Biochemist: The target is the bacterial PTS system mannose-specific EIIAB component 2, possibly just one domain of it: MLRILIATHGSLAPALLASASMVYGELPAVATVSLTEEGGIEAFRTEFEQTLRRHGAGADGVLVLCDMECGTPYNVACRFAFDPEWPQPLAVVTGVNFPMLLMSAELLDAVDVHEAARQLLAQALESMVIAAPAVAHQQDDNF

The starting nanobody, numbered sequentially along its chain, is: QVQLQESGGGLVQAGGSLRLSCAASGNTKRLIIMGWYRQAPGKEREFVAAIVIAGITDYADSVKGRFTISRDNAKNTVYLQMNSLKPEDTAVYYCASILYKYWGQGTQVTVSS

Modelled complex:
């Protein structure tokens, strides 16, 4: 069983979760941590560790979804993910978006968080397109 | 991997009704956003209706008020109730798992004058 932790600058994490709940209903496997101007780096680090301990308790791993590569959410997440003394397996995926969060729910039954992260990244990248006119389907073109 | 199988198409007179079904098998965790598209001869495929796992629906303007999408999550099945059918509704109707881009084979609906 995996758990999901969304870690972002500002209110992006809770906004993504609120939007995903419209599609799924309740998502108890998903938690959020936000970097705020008031709390700054130290408050974020403390909340991230506390959330990771509570939310990841008993899980086979925690999949951390960050808004971007670099910056406080990513740097803090990577400190735990690459710390050999930290007991939870963590994988960090960047560029979190709405399809990525929705697709992450498929992976909650997984036991290998690193394989789950690879699958999620590949699926999420394919979900982003430039809108184009549909091409007329030929009769013997069954996709 | 998801397989989608449509059924319920056929020939119907204008003003009539049909109910399409889409049975899903395989990785049924990938049925988060389901929908129907259609393609008439010589035209591009167009959106008809969508339904998310929690039940929120969306419809193309051309079918709103006449078509109803529904789903049975326990049976992994999606339905399209089509009422007040018009000749312009004639098309091959495709079921889709929209988020993951899986498509069914399609079922023909023909509405005669």
């Amino acid at each position: 069983m995996l758990r999901i932790l969304i870690a972002t600058h500002g209110s992006l994490a809770p906004a993504l979760l609120a939007s995903a709940s419209m599609v799924y209903g309740e998502l108890p496997a998903v938690a959020t941590v936000s970097l705020t101007e008031e709390g700054g780096i130290e408050a974020f680090r403390t909340e991230f560790e506390q959330t990771l301990r509570r939310h990841g308790a008993g899980a086979d791993g925690v999949l951390v979804l960050c808004d971007m590569e670099c910056g406080t959410p990513y740097n803090v997440a990577c400190r735990f993910a690459f710390d050999p003394e930290w007991p939870q397996p963590l994988a960090v995926v960047t560029g979190v978006n709405f399809p990525m969060l929705l697709m992450s729910a498929e992976l909650l039954d997984a036991v290998d968080v690193h394989e789950a992260a690879r699958q999620l990244l590949a699926q999420a990248l394919e979900s982003m397109v430039i809108a184009a006119p549909a091409v007329a389907h030929q009769q013997d073109d069954n996709f | 991997q998801v397989q989608l199988q449509e059924s319920g198409g056929g020939l119907v007179q204008a003003g009539g009704s049909l109910r399409l079904s889409c049975a899903a098998s395989g990785n049924t965790k990938r049925l988060i956003i389901m929908g129907w598209y259609r393609q008439a001869p010589g035209k591009e495929r167009e959106f008809v209706a969508a339904i998310v796992i929690a039940g929120i629906t969306d419809y193309a303007d051309s079918v709103k008020g006449r078509f109803t999408i529904s789903r049975d999550n326990a049976k992994n099945t999606v339905y399209l109730q089509m009422n007040s059918l018009k000749p312009e509704d004639t098309a091959v109707y495709y079921c889709a798992s929209i988020l993951y881009k899986y498509w069914g084979q399609g079922t023909q609906v023909t509405v005669s004058s």

Structural biologist: The structures and binding outcomes here are all computed, not measured.

Biochemist: The first mutant swaps the binder's Arg30 to Gly and Leu31 to Tyr in CDR1. Does its predicted binding exceed, match or fall short of the start's?

Structural biologist: It exceeds it. Arg30's salt bridge to target Glu106 gives way to a backbone hydrogen bond, and Asn27 lets go of that glutamate, which Tyr31 only grazes. Binder Ile32 gains target Leu102 and Glu106, and Ile33 gains target Val23, so the loop may settle more snugly. This pair becomes the reference.

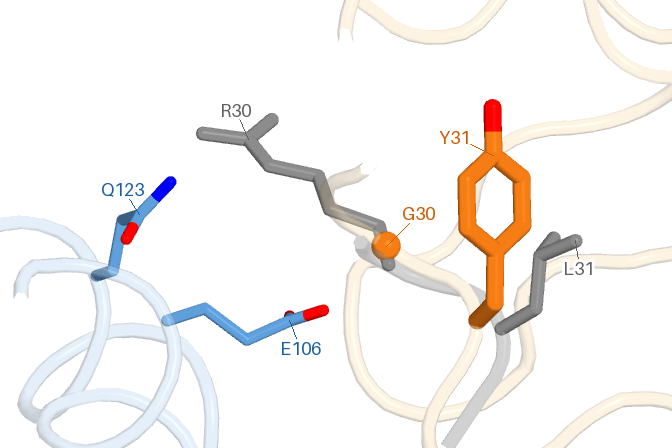
Arg30 to Gly and Leu31 to Tyr near target Glu106 and Gln123, with old side chains gray, new ones orange and target residues blue. Throughout, dashed lines are the polar contacts of just the one model drawn; the text follows the consensus of the predictions, so the two can differ.

Biochemist: Is Ile32 to Val with Leu99 to Lys, in CDR3, a stronger or weaker binder?

Structural biologist: Far weaker, by prediction, with no reliable pose. Binder Ile32 lies against target Tyr24, Leu102 and Glu106, and Leu99 against target Pro99, Leu102 and Met103. Burying a charge on that greasy helical surface is probably costly, though the shorter valine may contribute.

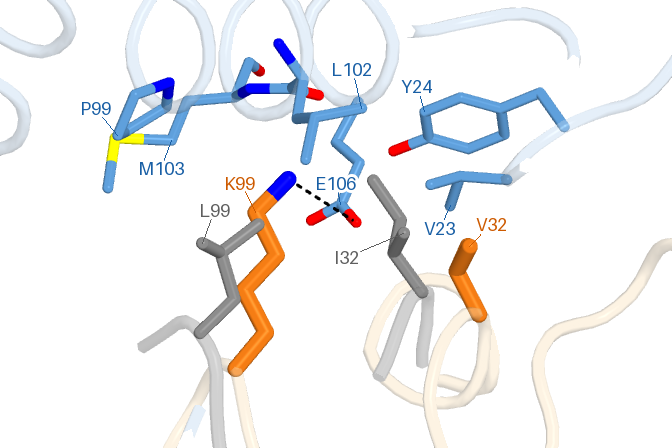
Ile32 to Val and Leu99 to Lys, with target Tyr24, Pro99, Leu102 and Met103.

Biochemist: Any binding penalty from Ile53 to Tyr, in CDR2?

Structural biologist: None predicted, and no bonus either. Tyrosine also rests on target Tyr24, and adds a backbone hydrogen bond to target Val23 without evident benefit. The reference keeps isoleucine.

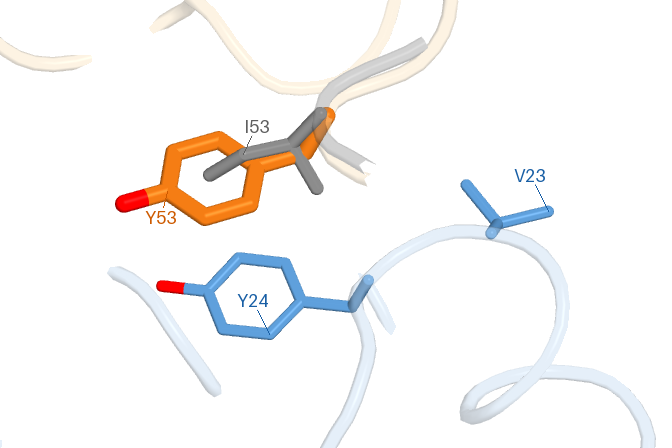
Ile53 to Tyr beside target Val23 and Tyr24.

Biochemist: How does Ile32 to Leu with Ile98 to Met measure up?

Structural biologist: It falls short in the prediction. Leu32 keeps isoleucine's partners, and binder position 98 makes no lasting contact either way. Binder Ile53 slips from target Tyr24 to Val23, but the contacts don't clearly explain the loss.

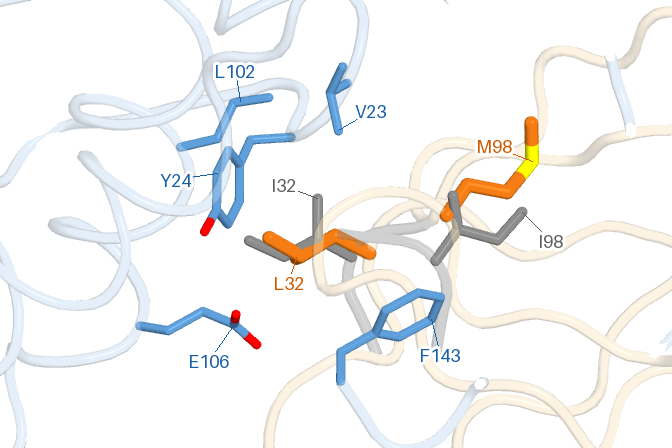
Ile32 to Leu and Ile98 to Met, with target Tyr24, Leu102, Glu106 and Phe143.

Biochemist: Gly30 to Leu with Tyr31 to Gln: stronger or weaker?

Structural biologist: Predicted weaker. Target Glu106 loses its hydrogen bonds from the binder's position 30 backbone and from Tyr100. Leu30 merely brushes it, and Gln31 finds no steady partner. Disturbing that polar anchor is the likely cost.

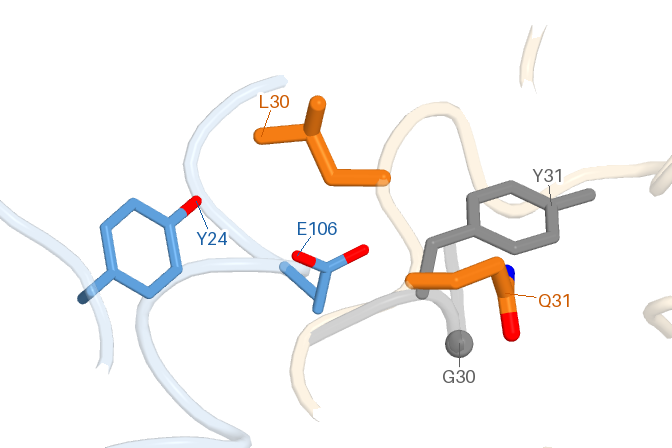
Gly30 to Leu and Tyr31 to Gln near target Tyr24 and Glu106, with the old binder laid onto the new pose.

Biochemist: Is there a penalty for Ile53 to Val with Leu99 to Tyr?

Structural biologist: Yes, a large predicted one, and no placement is trustworthy. Valine offers target Tyr24 less surface, while tyrosine may be too bulky for leucine's seat on target Pro99, Leu102 and Met103.

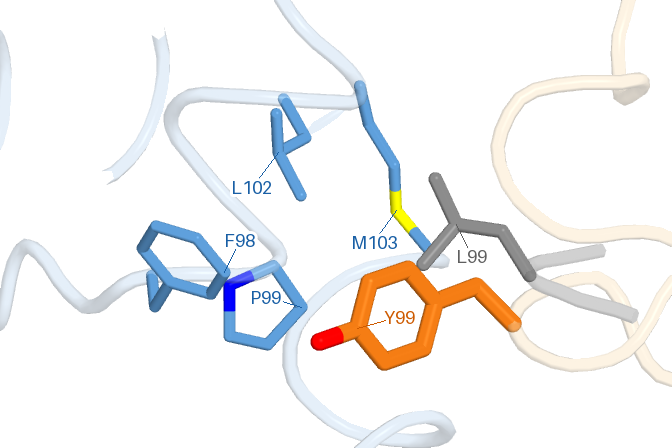
Leu99 to Tyr among target Phe98, Pro99, Leu102 and Met103.

Biochemist: Does Ile53 to Arg with Lys101 to Phe retain the reference's binding?

Structural biologist: It is predicted to fall far short, without a convincing pose. Phenylalanine cannot supply lysine's hydrogen bond to the backbone of target Glu126, and arginine changes what meets target Tyr24. This mutant cannot separate the two.

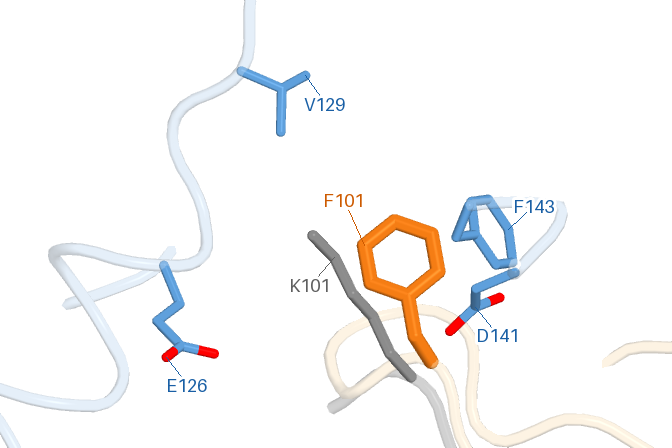
Lys101 to Phe near target Glu126, Val129, Asp141 and Phe143, with the mutant laid onto the earlier design's pose.

Biochemist: Is Gly30 to Arg with Val52 to Tyr stronger or weaker?

Structural biologist: Much weaker as modelled, and the docking is uncertain. The starting binder accommodates Arg30, so I suspect the tyrosine, a large ring where a compact valine meets target Val23.

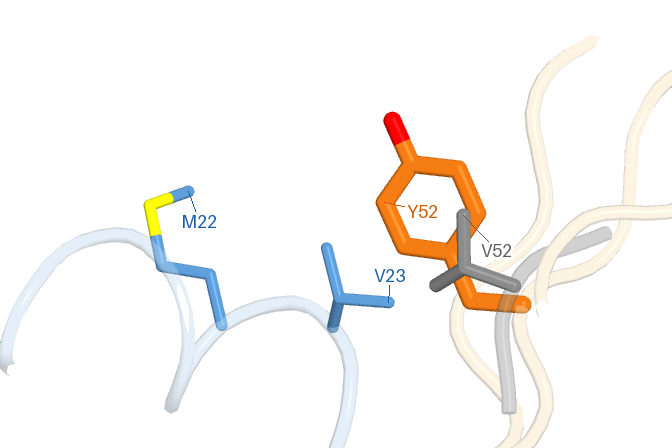
Val52 to Tyr beside target Met22 and Val23.

Biochemist: Any cost to Val52 to Tyr with Ala54 to Leu?

Structural biologist: A heavy one is predicted. Tyr52 still touches target Val23, and Leu54 touches both Val23 and Tyr24, but the pose shifts. Val23 loses its backbone hydrogen bond with binder position 54 and its contact with binder Ile33. The added bulk probably pries the loop out of position.

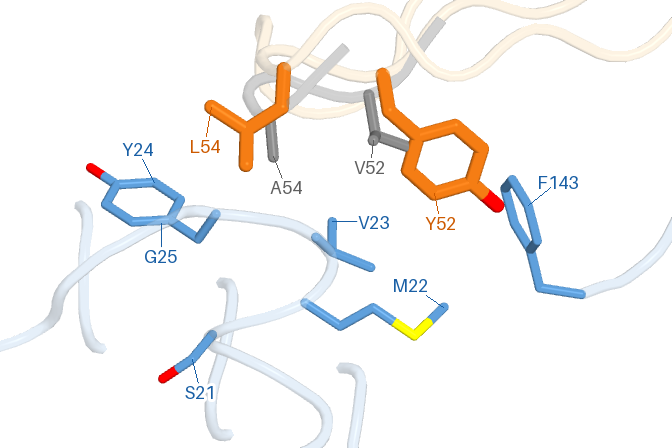
Val52 to Tyr and Ala54 to Leu, with target Met22, Val23 and Tyr24.

Biochemist: Where does Ile53 to Tyr with Leu99 to Ser stand against the reference?

Structural biologist: Far below it in predicted binding, with no dependable pose. Tyr53 alone is neutral, which points to the serine, presumably too small and polar to cover target Pro99, Leu102 and Met103.

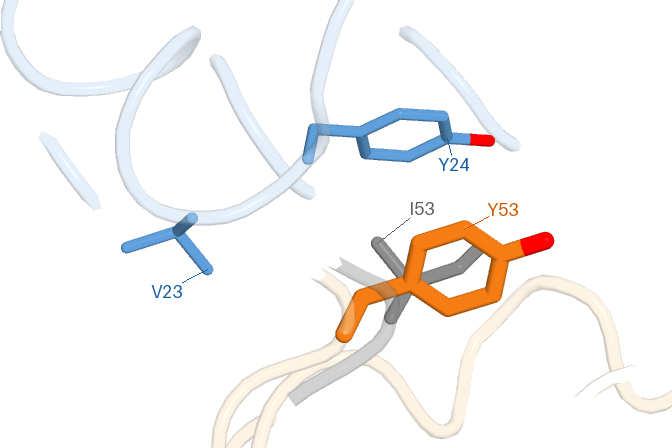
Ile53 to Tyr next to target Val23 and Tyr24.

Biochemist: Stronger or weaker with Ile32 to Arg and Tyr102 to Asn?

Structural biologist: Far weaker, the prediction says, and no clear binding mode emerges. Binder Tyr102 has no steady target contact, so the likelier cause is a charge in Ile32's place against target Tyr24 and Leu102. An effect of Asn102 on loop shape remains possible.

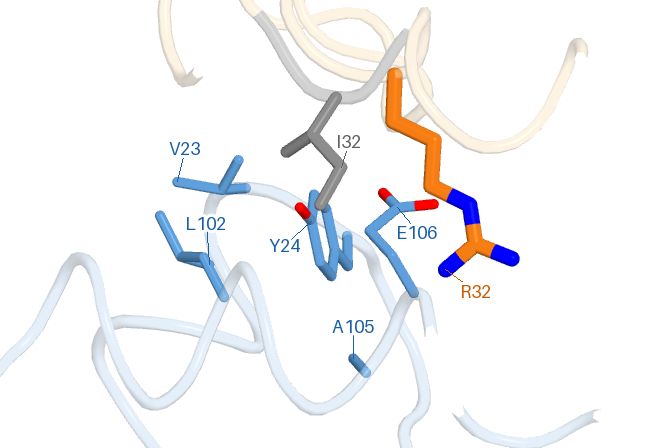
Ile32 to Arg among target Tyr24, Leu102 and Glu106.

Biochemist: Any penalty from Thr57 to Ile with Lys101 to Arg?

Structural biologist: None; it's a predicted bonus. Binder position 101 trades its hydrogen bond to target Glu126's backbone for packing against Val129, in a target loop. Position 57 stays off the target, but the pose shifts and neighboring Ile56 meets target Met22. Either swap could be responsible, and both enter the reference.

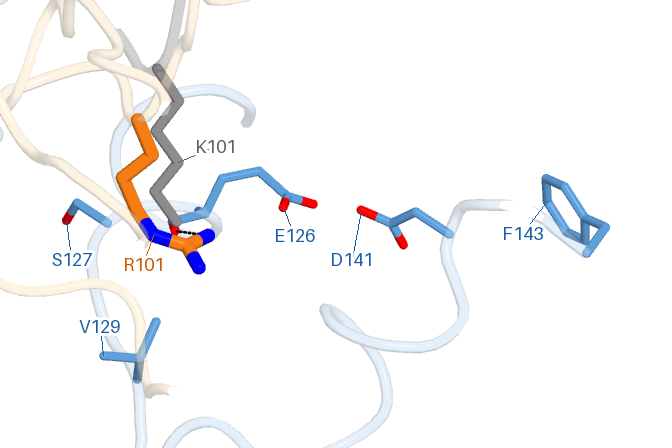
Lys101 to Arg near target Glu126 and Val129.

Biochemist: Does Leu99 to Ile exceed, retain or fall short of that binding?

Structural biologist: It falls short as computed. Isoleucine keeps target Leu102 but loses Pro99 and Met103, and binder Ile56 leaves target Met22. Branching closer to the backbone apparently spoils the fit, even at the same size.

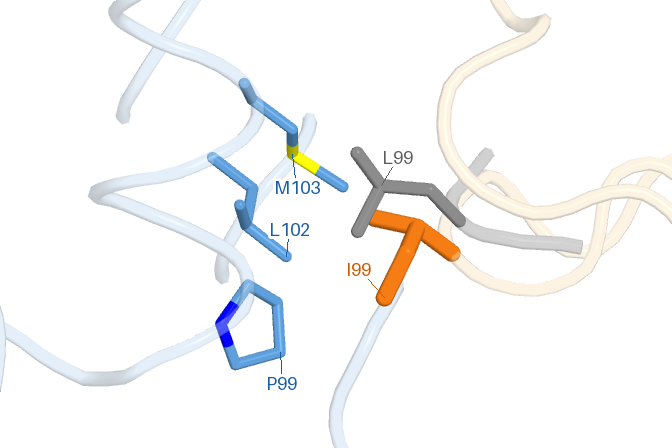
Leu99 to Ile against target Pro99, Leu102 and Met103.

Biochemist: Is Gly30 to Asp with Ala54 to Leu stronger or weaker?

Structural biologist: Predicted far weaker, with no credible pose. Aspartate may repel target Glu106, which Gly30 hydrogen-bonds. Leucine may crowd target Val23 and Tyr24, where Ala54 sits close enough for a backbone bond to Val23. Neither is isolated here.

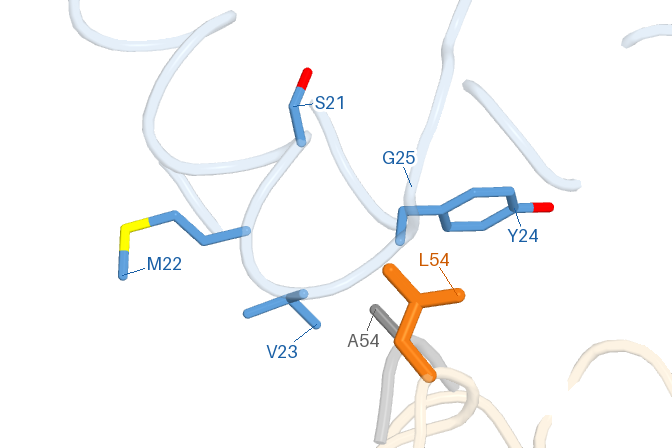
Ala54 to Leu beside target Val23, Tyr24 and Gly25.

Biochemist: Any penalty for Ile53 to Arg alone?

Structural biologist: None, and a gain is predicted. Arginine keeps the packing on target Tyr24 and adds hydrogen bonds to the backbones of Val23 and Tyr24. The neutral Tyr53 also makes the Val23 bond, so the Tyr24 bond probably matters more. This casts suspicion on Phe101 in the earlier pairing, although the background differs. Arg53 joins the reference.

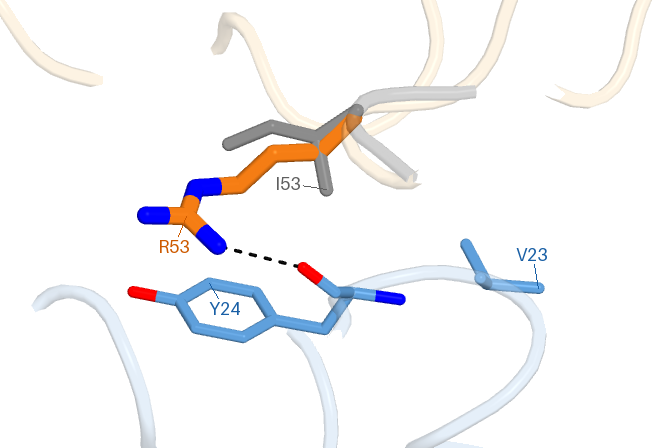
Ile53 to Arg with target Val23 and Tyr24.

Biochemist: Does Val52 to Asp retain the reference's binding?

Structural biologist: It is predicted to fall short. Aspartate still touches target Val23, but a carboxylate probably pays for shedding water beside a nonpolar partner. Valine stays.

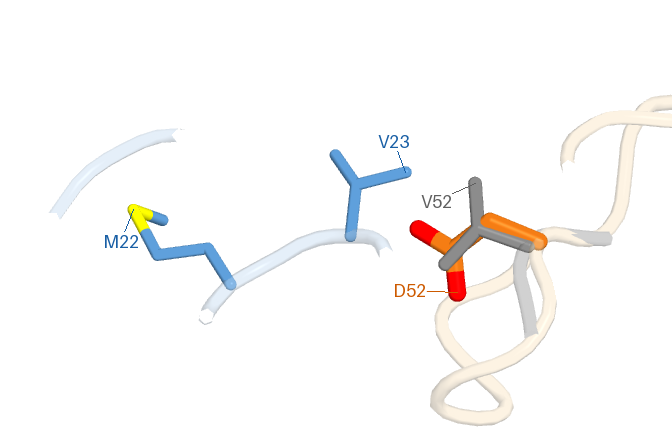
Val52 to Asp near target Met22 and Val23.

Biochemist: Which design is best overall?

Structural biologist: The one carrying Gly30, Tyr31, Arg53, Ile57 and Arg101. Its predicted binding is far better than the start's, with moderate confidence in the interface: QVQLQESGGGLVQAGGSLRLSCAASGNTKGYIIMGWYRQAPGKEREFVAAIVRAGIIDYADSVKGRFTISRDNAKNTVYLQMNSLKPEDTAVYYCASILYRYWGQGTQVTVSS

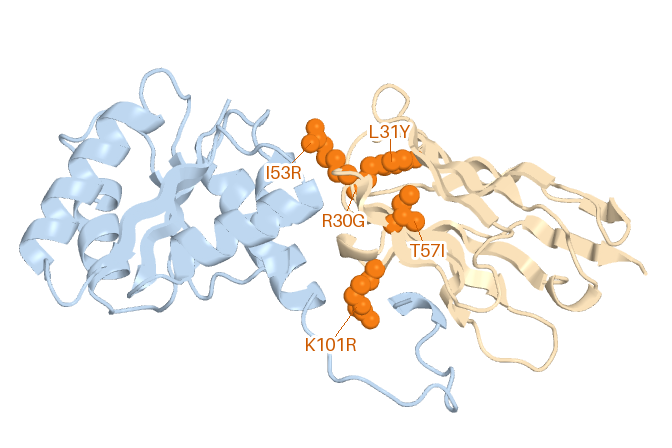
The whole final complex, with the target pale blue, the binder pale orange and side chains that differ from the start as orange spheres.

Biochemist: What does this target want from a binder?

Structural biologist: The predictions favor closely fitting aliphatic side chains on its helices: binder Leu99 on target Pro99, Leu102 and Met103, and binder Ile32 on target Tyr24 and Leu102. Around target Val23, they favor a compact, nonpolar Val52 and a small Ala54, with Arg53 reaching the backbone of target Tyr24.

They also favor hydrogen bonds to target Glu106, here from the binder's Gly30 backbone and Tyr100, with binder Lys29 forming a salt bridge to target Asp109. Tyr31, Ile57 and Arg101 arrive in favorable pairs but hold no steady contact in the final model, so their individual value is uncertain.

The predictions argue against replacing binder Leu99, even with isoleucine, or putting an acid at 52. Less certainly, since these swaps come in pairs, they disfavor bulk at 52 and 54, charge at 32, an acid at 30 and phenylalanine at 101.